Minibinder variants against a bacterial polymerase nucleotidyl transferase domain-containing protein

Target sequence: MLYTSDTSRQIENIANLLADELNPERIILFGSYAWGVPAKDSDLDLLVIVPESDLKPTRRAIKAHRCLIGIPVAVDILVRTKAEVERAKTIPSSLIKKIVEKGKIIF

Starting binder, 74 residues: DEEEEERMEEAIERLVQRIPKAIQLNSKSDREARELIAALEKIAEKEDEVSPEEFYDKLKEFYDEVMRIFERNR

Co-folded model of the target and the binder:
């Protein structure tokens, strides 16, 4: 673990807020907090996998950011459907494939 | 041109992450942040009504306006 217990509580709080708003089947932590050494200014990187969505990815992301207003942590939030994730896994160099295979499941 | 469309889609996605983070970091209050995010949502609702290039331009204009607001409030 490369971050404090306070940071772990913030990550859990963020995951709970996203779960309540988006009803995901899974949330996966990636980037420096999962694979590297987070700097003081590092964003949290989260992939939120939802069963389905009628929204384009741009609107999914905005909806996710809306529920984090007031949270003092900068977060990059990818929101993808299960179908989109399964398609991305067929692409050898895809970031989504790497996240699913090597990321840290937090929800 | 598929390659150009992919670059534009990536640029749009980067901007869609960048704008809410800028709003979160620079707003004076949660109310201001909510108002600006709601304005962003209204722009995104019209994504399918315009070309990707035009949509990017609208997002960029919004981002620039938001940053001007924050500069005035320093």

The site on this bacterial nucleotidyl transferase domain protein has three parts. A helix presents Thr58, Ile62 and His65 among the basic side chains of Lys56, Arg59 and Arg66. A largely hydrophobic loop follows, from Ile69 to Ala74, and then a strand from Val75 to Arg80, with Asp43 nearby. The binder's first helix reaches the target's helix, loop and strand, while its second runs from the target's Ile69 to Lys56. Below, Asp43 and residues numbered 56 or higher belong to the target, and all others to the binder.

All structures and binding outcomes here are computed predictions, and none has been measured. Each variant is made from, and compared with, the best design so far, called the template.

1. I12T with Q17S gives a predicted loss. The binder's Gln17 hydrogen bonds to the target's His65 and Ile77 backbone and rests against Asp76, whereas serine only grazes His65. Position 12 hardly reaches Thr58 with either side chain, so the likelier cause is that serine is too short to bridge helix and strand. Neither change is kept.

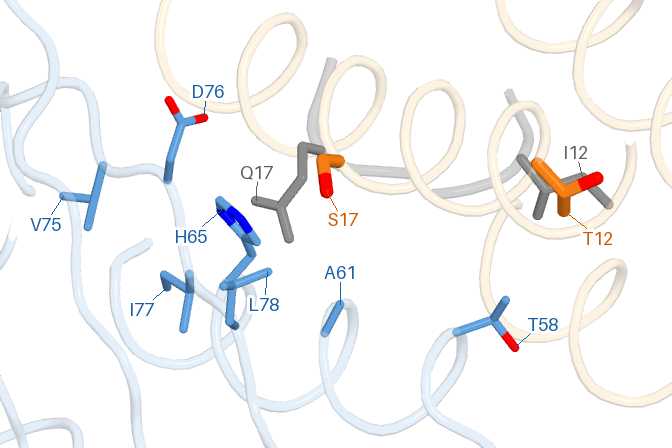
Q17S and I12T near the target's Thr58, His65, Asp76 and Ile77, with old side chains gray, new ones orange and target residues blue. Each close-up shows one of several predicted models, with close polar atoms joined by dashes; only those that persist from model to model count as bonds in the text.

2. The variant with R34K and E41H is predicted to bind more weakly, so the template stays. Lys34 lies against the target's Ile69 just as arginine does. His41 keeps the glutamate's contact with Ile62 but gives up its salt bridge to Arg66. That may contribute, although the two changes are not tested separately.

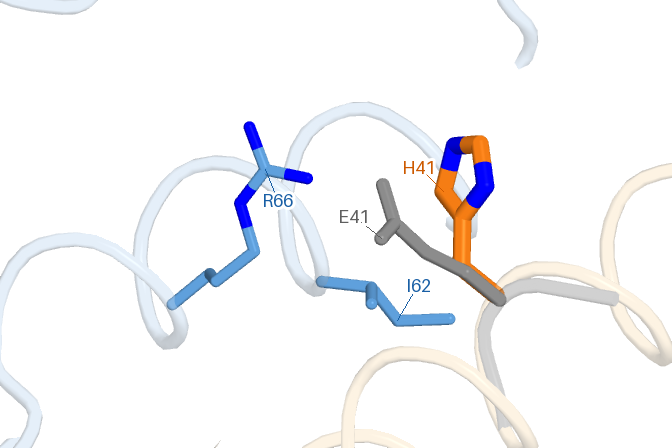
E41H beside the target's Ile62 and Arg66.

3. P20V plus E41R is predicted to be neutral. Val20 keeps proline's contact with the target's His65 and also reaches Ile62. Arg41 gives up the Arg66 salt bridge and puts a positive charge near Arg59. Either the extra packing offsets the unfavorable charge, or that salt bridge matters little. The pair is not adopted.

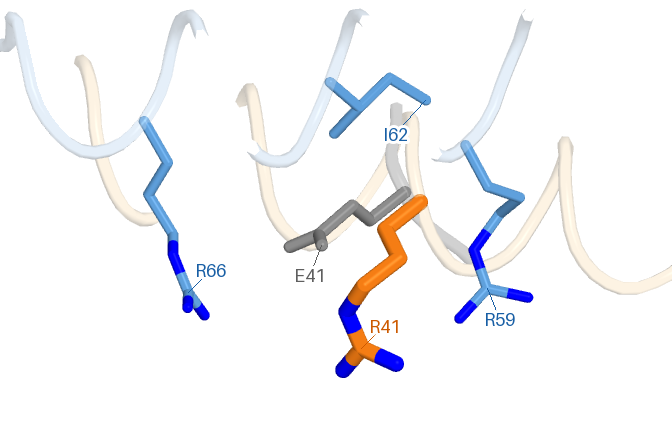
E41R with the target's Arg59, Ile62 and Arg66.

4. With Q24L and A33V, predicted binding is essentially unchanged. The binder's Gln24 hydrogen bonds to the backbone of the target's Ile71 and Val73, while leucine sits against Leu68 instead. Val33 touches Ile69 as alanine does. Elsewhere, Leu25 gains contact with Val73 and Ile37 loses Ile69. Hydrophobic packing can apparently stand in for those hydrogen bonds, but the template remains as it is.

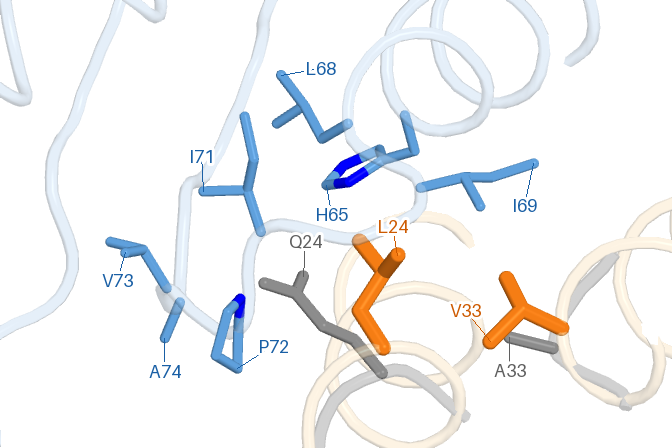
Q24L and A33V by the target's Leu68, Ile69, Ile71 and Val73.

5. Q17E together with R34Q reduces predicted binding, and both are dropped. Glu17 makes the same hydrogen bonds as glutamine, to the target's His65 and Ile77 backbone, but brings a negative charge close to Asp76. Gln34 still contacts Ile69, and Glu47 no longer packs against Lys56. Repulsion from Asp76 is a plausible explanation.

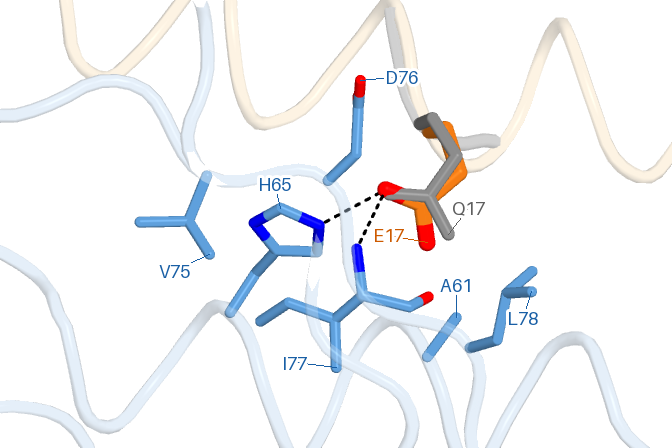
Q17E among the target's His65, Asp76 and Ile77.

6. A33Y and E47H bring a large predicted loss. Tyr33 keeps the contact with the target's Ile69 and adds a hydrogen bond to the His65 backbone. His47 still hydrogen bonds to Thr58 but lacks glutamate's salt bridge to Lys56. Gln17 also loses its bond to His65, and Ile37 and Ala44 lose contact with Ile69 and Arg59. Such scattered losses suggest that the binder shifts, perhaps to accommodate the tyrosine. The variant is discarded.

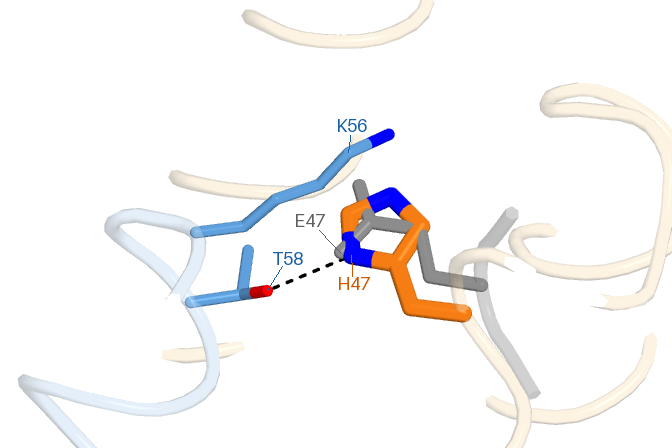
E47H next to the target's Lys56 and Thr58.

7. Combining I12M with E41P is predicted to be strongly deleterious. Met12, like isoleucine, only brushes the target's Thr58. Pro41 touches Ile62 and Arg66 but forms no salt bridge, and Asp30 comes away from Ile69. Proline lacks a backbone NH, so it may distort the binder's second helix. The template stands.

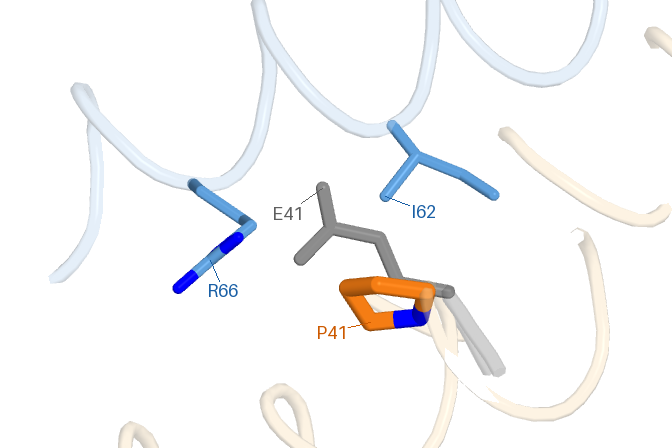
E41P facing the target's Ile62 and Arg66.

8. The variant carrying Q17N and P20A is predicted to bind more tightly, and becomes the template. Asn17 keeps the hydrogen bonds to the target's His65 and Ile77 backbone without pressing on Asp76. Ala20 contacts His65 as proline does. The shorter amide may fit better, and alanine may allow a more regular first helix, but the credit cannot be divided.

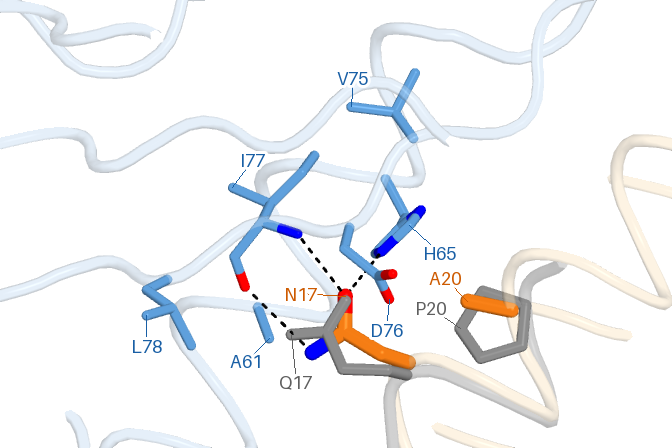
Q17N and P20A near the target's His65, Asp76 and Ile77.

9. Predicted binding is reduced by Q24Y with E45Q. In the new template, Gln24 touches the target's Leu68 as well as bonding to the loop backbone. Tyrosine spreads over His65, Leu68, Ile69 and Val73 and hydrogen bonds to the Val73 and Val75 backbone. Gln45, however, nearly loses the contact that glutamate makes with Arg59. The contacts do not clearly explain the result, and neither change is retained.

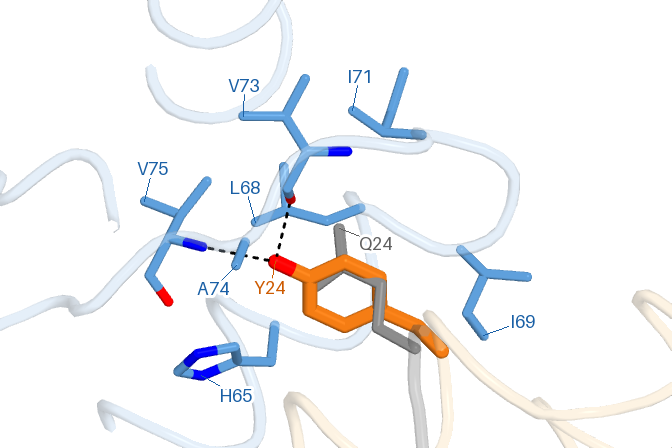
Q24Y with the target's His65, Leu68, Ile69, Val73 and Val75.

10. Q24T paired with E41P gives a predicted loss and is set aside. Thr24 scarcely reaches the target's Ile71 and Val73, giving up glutamine's hydrogen bonds with no packing in return. Pro41 keeps Ile62 but forfeits the salt bridges that Glu41 now makes to Arg59 and Arg66. Val16 also lifts off Thr58 and Ile62, and Glu47 loses its salt bridge to Lys56, although Phe55 reaches Thr58. This rearrangement would fit a helix disturbed by proline.

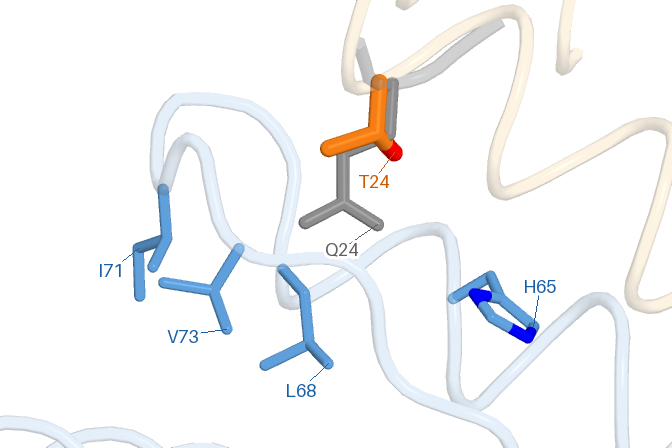
Q24T near the target's Leu68, Ile71 and Val73.

11. With V16Y and I37Y, the binder is predicted to bind much more weakly. Tyr16 adds the target's Ala61 to valine's contacts with Thr58 and Ile62, and Tyr37 extends from Arg66 to His65 and Ile69. Meanwhile Glu47 loses its packing against Lys56 and Thr58, along with its salt bridge. The rings may prop the binder away from that end of the site. Both changes are dropped.

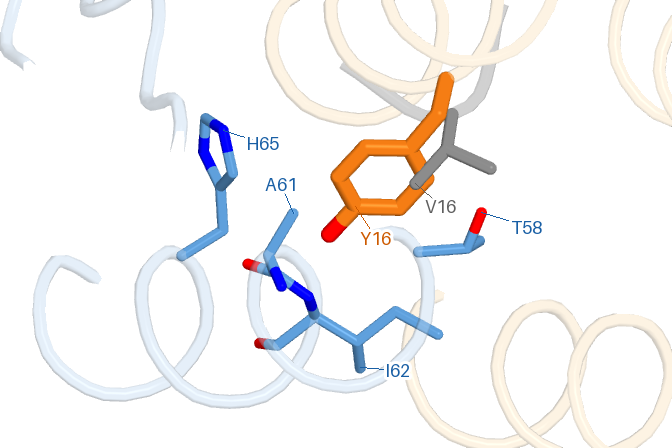
V16Y against the target's Thr58, Ala61 and Ile62.

12. A33L plus A44L sharply reduces predicted binding, leaving the template in place. Leu33 contacts only the target's Ile69, as alanine does, while Leu44 reaches beyond Arg59 to Thr58 and Ile62. Farther off, Lys21 stops packing against Val75 and Asp76, and Asp30 leaves Ile69. One or both alanines probably sit where the helices approach too closely for leucine.

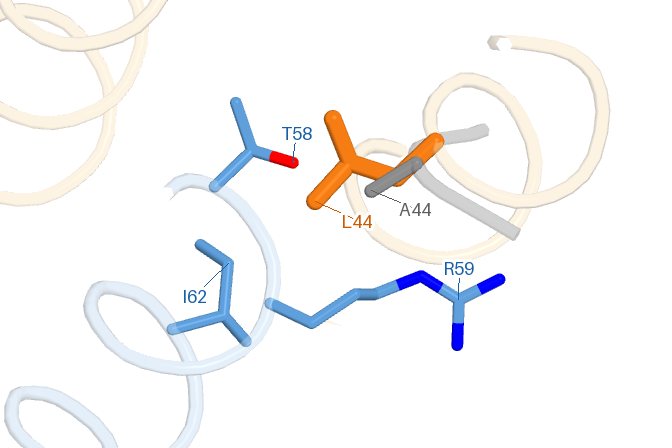
A44L among the target's Thr58, Arg59 and Ile62.

13. For L40W and E45Y, the result is a large predicted loss. Neither ring finds a new partner: Trp40 stays on the target's Ile62 and Tyr45 on Arg59. Phe55 gains Thr58, but Val16 loses Ile62 and Lys21 no longer packs against Val75 and Asp76. The added bulk seems to displace the first helix. The pair is not carried forward.

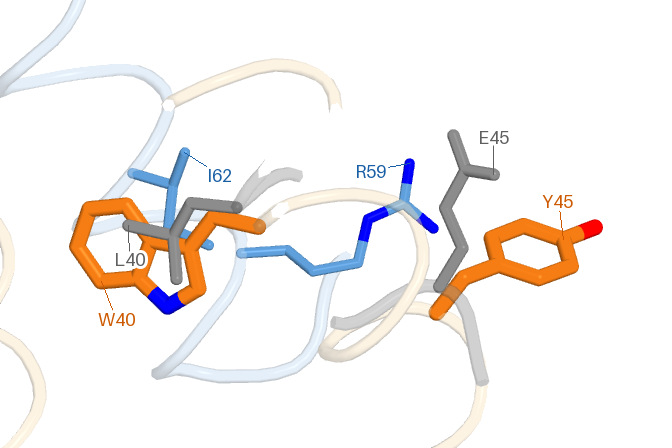
L40W and E45Y beside the target's Ile62 and Arg59.

14. D30Q with E45K leaves predicted binding about unchanged. Gln30 keeps aspartate's contact with the target's Ile69 and extends to Gly70. Lys45 still lies along Arg59, despite their like charges. Position 45 may be exposed enough to tolerate the reversal, or the two effects may cancel. The template keeps Asp30 and Glu45.

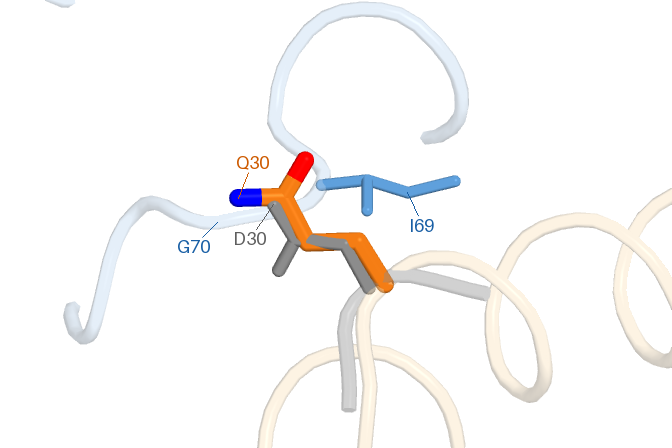
D30Q by the target's Ile69 and Gly70.

15. A20V together with L25M is predicted to be deleterious. Val20 contacts the target's His65 as alanine does. Leu25 covers Pro72, Val73 and Ala74, whereas methionine touches only Pro72. Gln24 gains a hydrogen bond to the His65 backbone, but the poorer coverage of the loop probably outweighs it. Neither change is adopted.

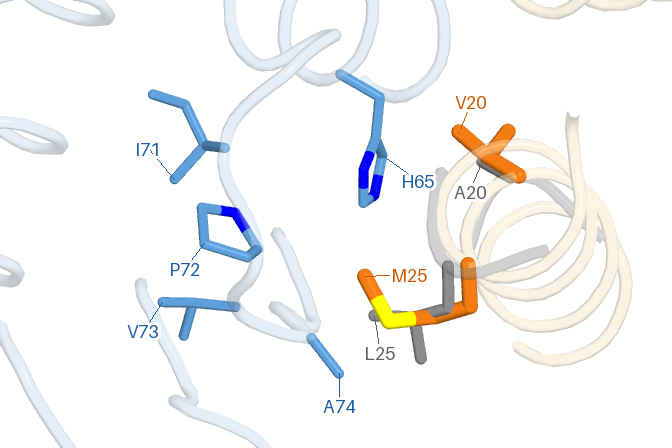
L25M and A20V near the target's His65, Pro72, Val73 and Ala74.

16. I12S and Q24I give a predicted gain, and both enter the template. Ile24 trades glutamine's backbone hydrogen bonds for packing across the target's His65, Leu68 and Ile69, a patch well suited to a branched hydrocarbon. Ser12 remains marginal at Thr58, so Ile24 is the likelier contributor, though it is not tested alone. The gain comes even though Glu47 loses its Lys56 salt bridge and its packing against Thr58.

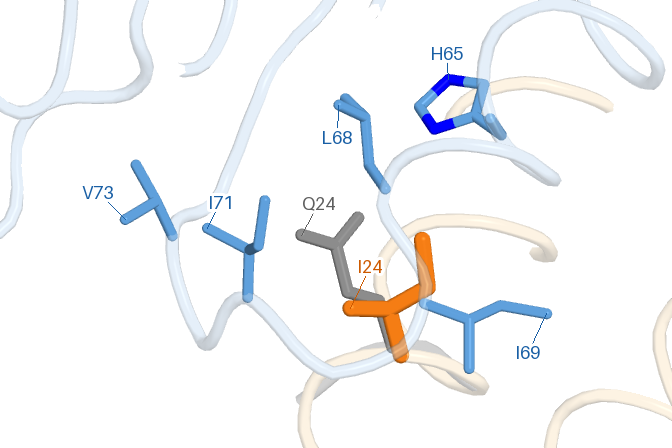
Q24I with the target's His65, Leu68, Ile69, Ile71 and Val73.

17. The variant with R34F and D48L is predicted to be neutral, so the template stays. Phe34 adds the target's Arg66 to the existing Ile69 contact, and Glu47 packs against Thr58 again. Leu48 still touches Lys56 but cannot form aspartate's salt bridge. The added packing may roughly balance the lost charge pair.

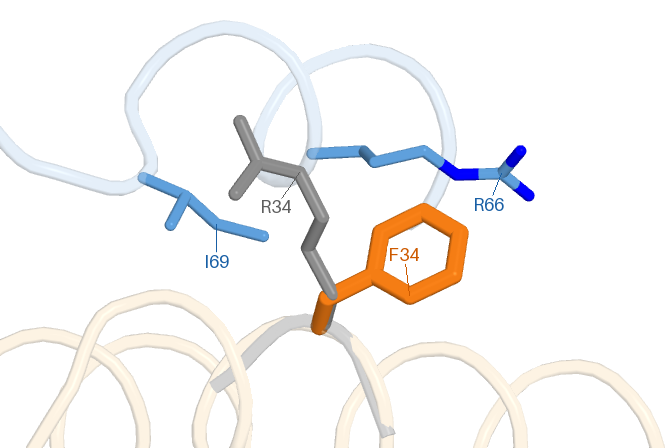
R34F against the target's Arg66 and Ile69.

18. E13V with N17H is predicted to bind more weakly and is dropped. Val13 exchanges glutamate's salt bridge to the target's Arg80 for contact with Pro57. His17 preserves both of asparagine's hydrogen bonds and also packs against Ala61 and Ile77. Glu47 regains its salt bridge to Lys56, but Glu45 loses one to Arg59, and Lys21 stops packing against Val75 and Asp76. A weaker hold on the strand is a reasonable explanation.

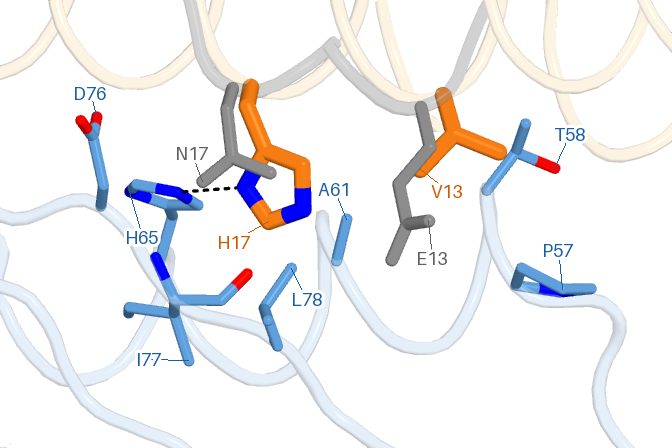
N17H and E13V near the target's Pro57, Ala61, His65 and Ile77.

19. With A20Y and E47D, predicted binding is greatly reduced. Tyr20 reaches the target's Ile62 as well as His65. Asp47 gives up glutamate's hydrogen bond to Thr58, instead forming a salt bridge to Arg59 and a backbone hydrogen bond to Lys56. Smaller contacts appear elsewhere, but Lys21 loses its packing against Val75 and Asp76 and its salt bridge to Asp76. The ring may be levering the first helix out of position. Neither change is kept.

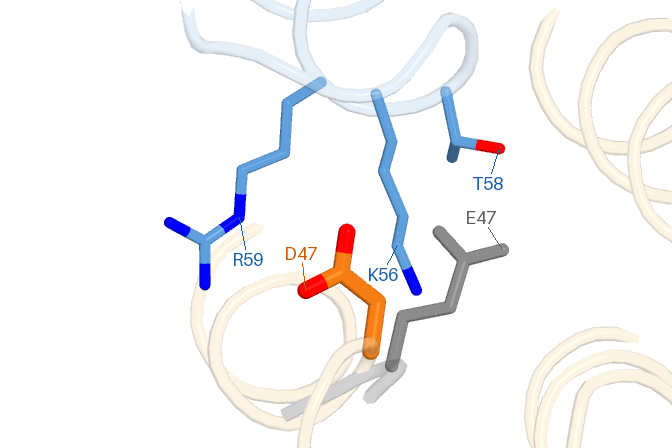
E47D among the target's Lys56, Thr58 and Arg59.

The best design overall is variant 16, which carries I12S, Q17N, P20A and Q24I. It shows a large predicted gain over the starting binder, and its interface is modelled with confidence.

Final sequence: DEEEEERMEEASERLVNRIAKAIILNSKSDREARELIAALEKIAEKEDEVSPEEFYDKLKEFYDEVMRIFERNR

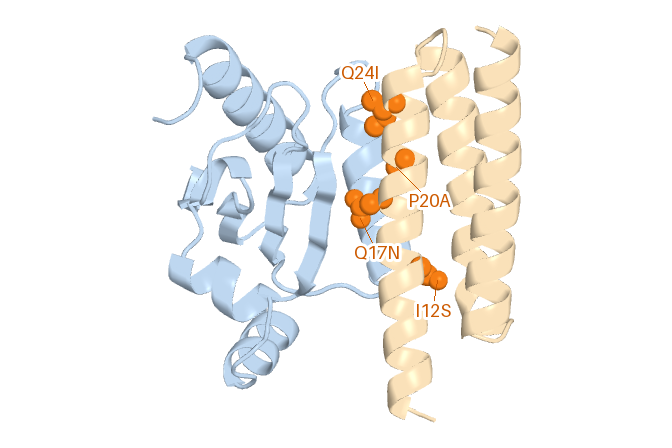
The final complex, with the target pale blue, the binder pale orange and side chains that differ from the start as orange spheres.

Since every variant pairs two changes, the preferences at single positions are inferences. On the binder's first helix, the predictions favor a neutral amide at 17, preferably asparagine, bridging the target's His65 and Ile77 backbone. They also favor alanine at 20, against His65, and aliphatic side chains over the loop region, with Ile24 on His65, Leu68 and Ile69, and Leu25 on Pro72 to Ala74.

Along the target's helix, the predictions favor compact nonpolar residues: Val16 and Leu40 on Ile62, Ala33 on Ile69, Ile37 on Arg66 and Ala44 on Arg59. Complementary charges surround this core. The binder's Lys21 pairs with Asp43 and Asp76, Glu13 with Arg80, Glu41 and Glu45 with Arg59, and Glu9 and Asp48 with Lys56, while Glu47 hydrogen bonds to Thr58. Individual salt bridges from 41, 45 and 48 appear negotiable.

The predictions argue against proline at 41, serine or a negative charge at 17, and threonine at 24. They also disfavor much larger side chains at 16, 20, 33, 37, 40 and 44, where extra local contact repeatedly comes with lost contacts elsewhere and much weaker predicted binding.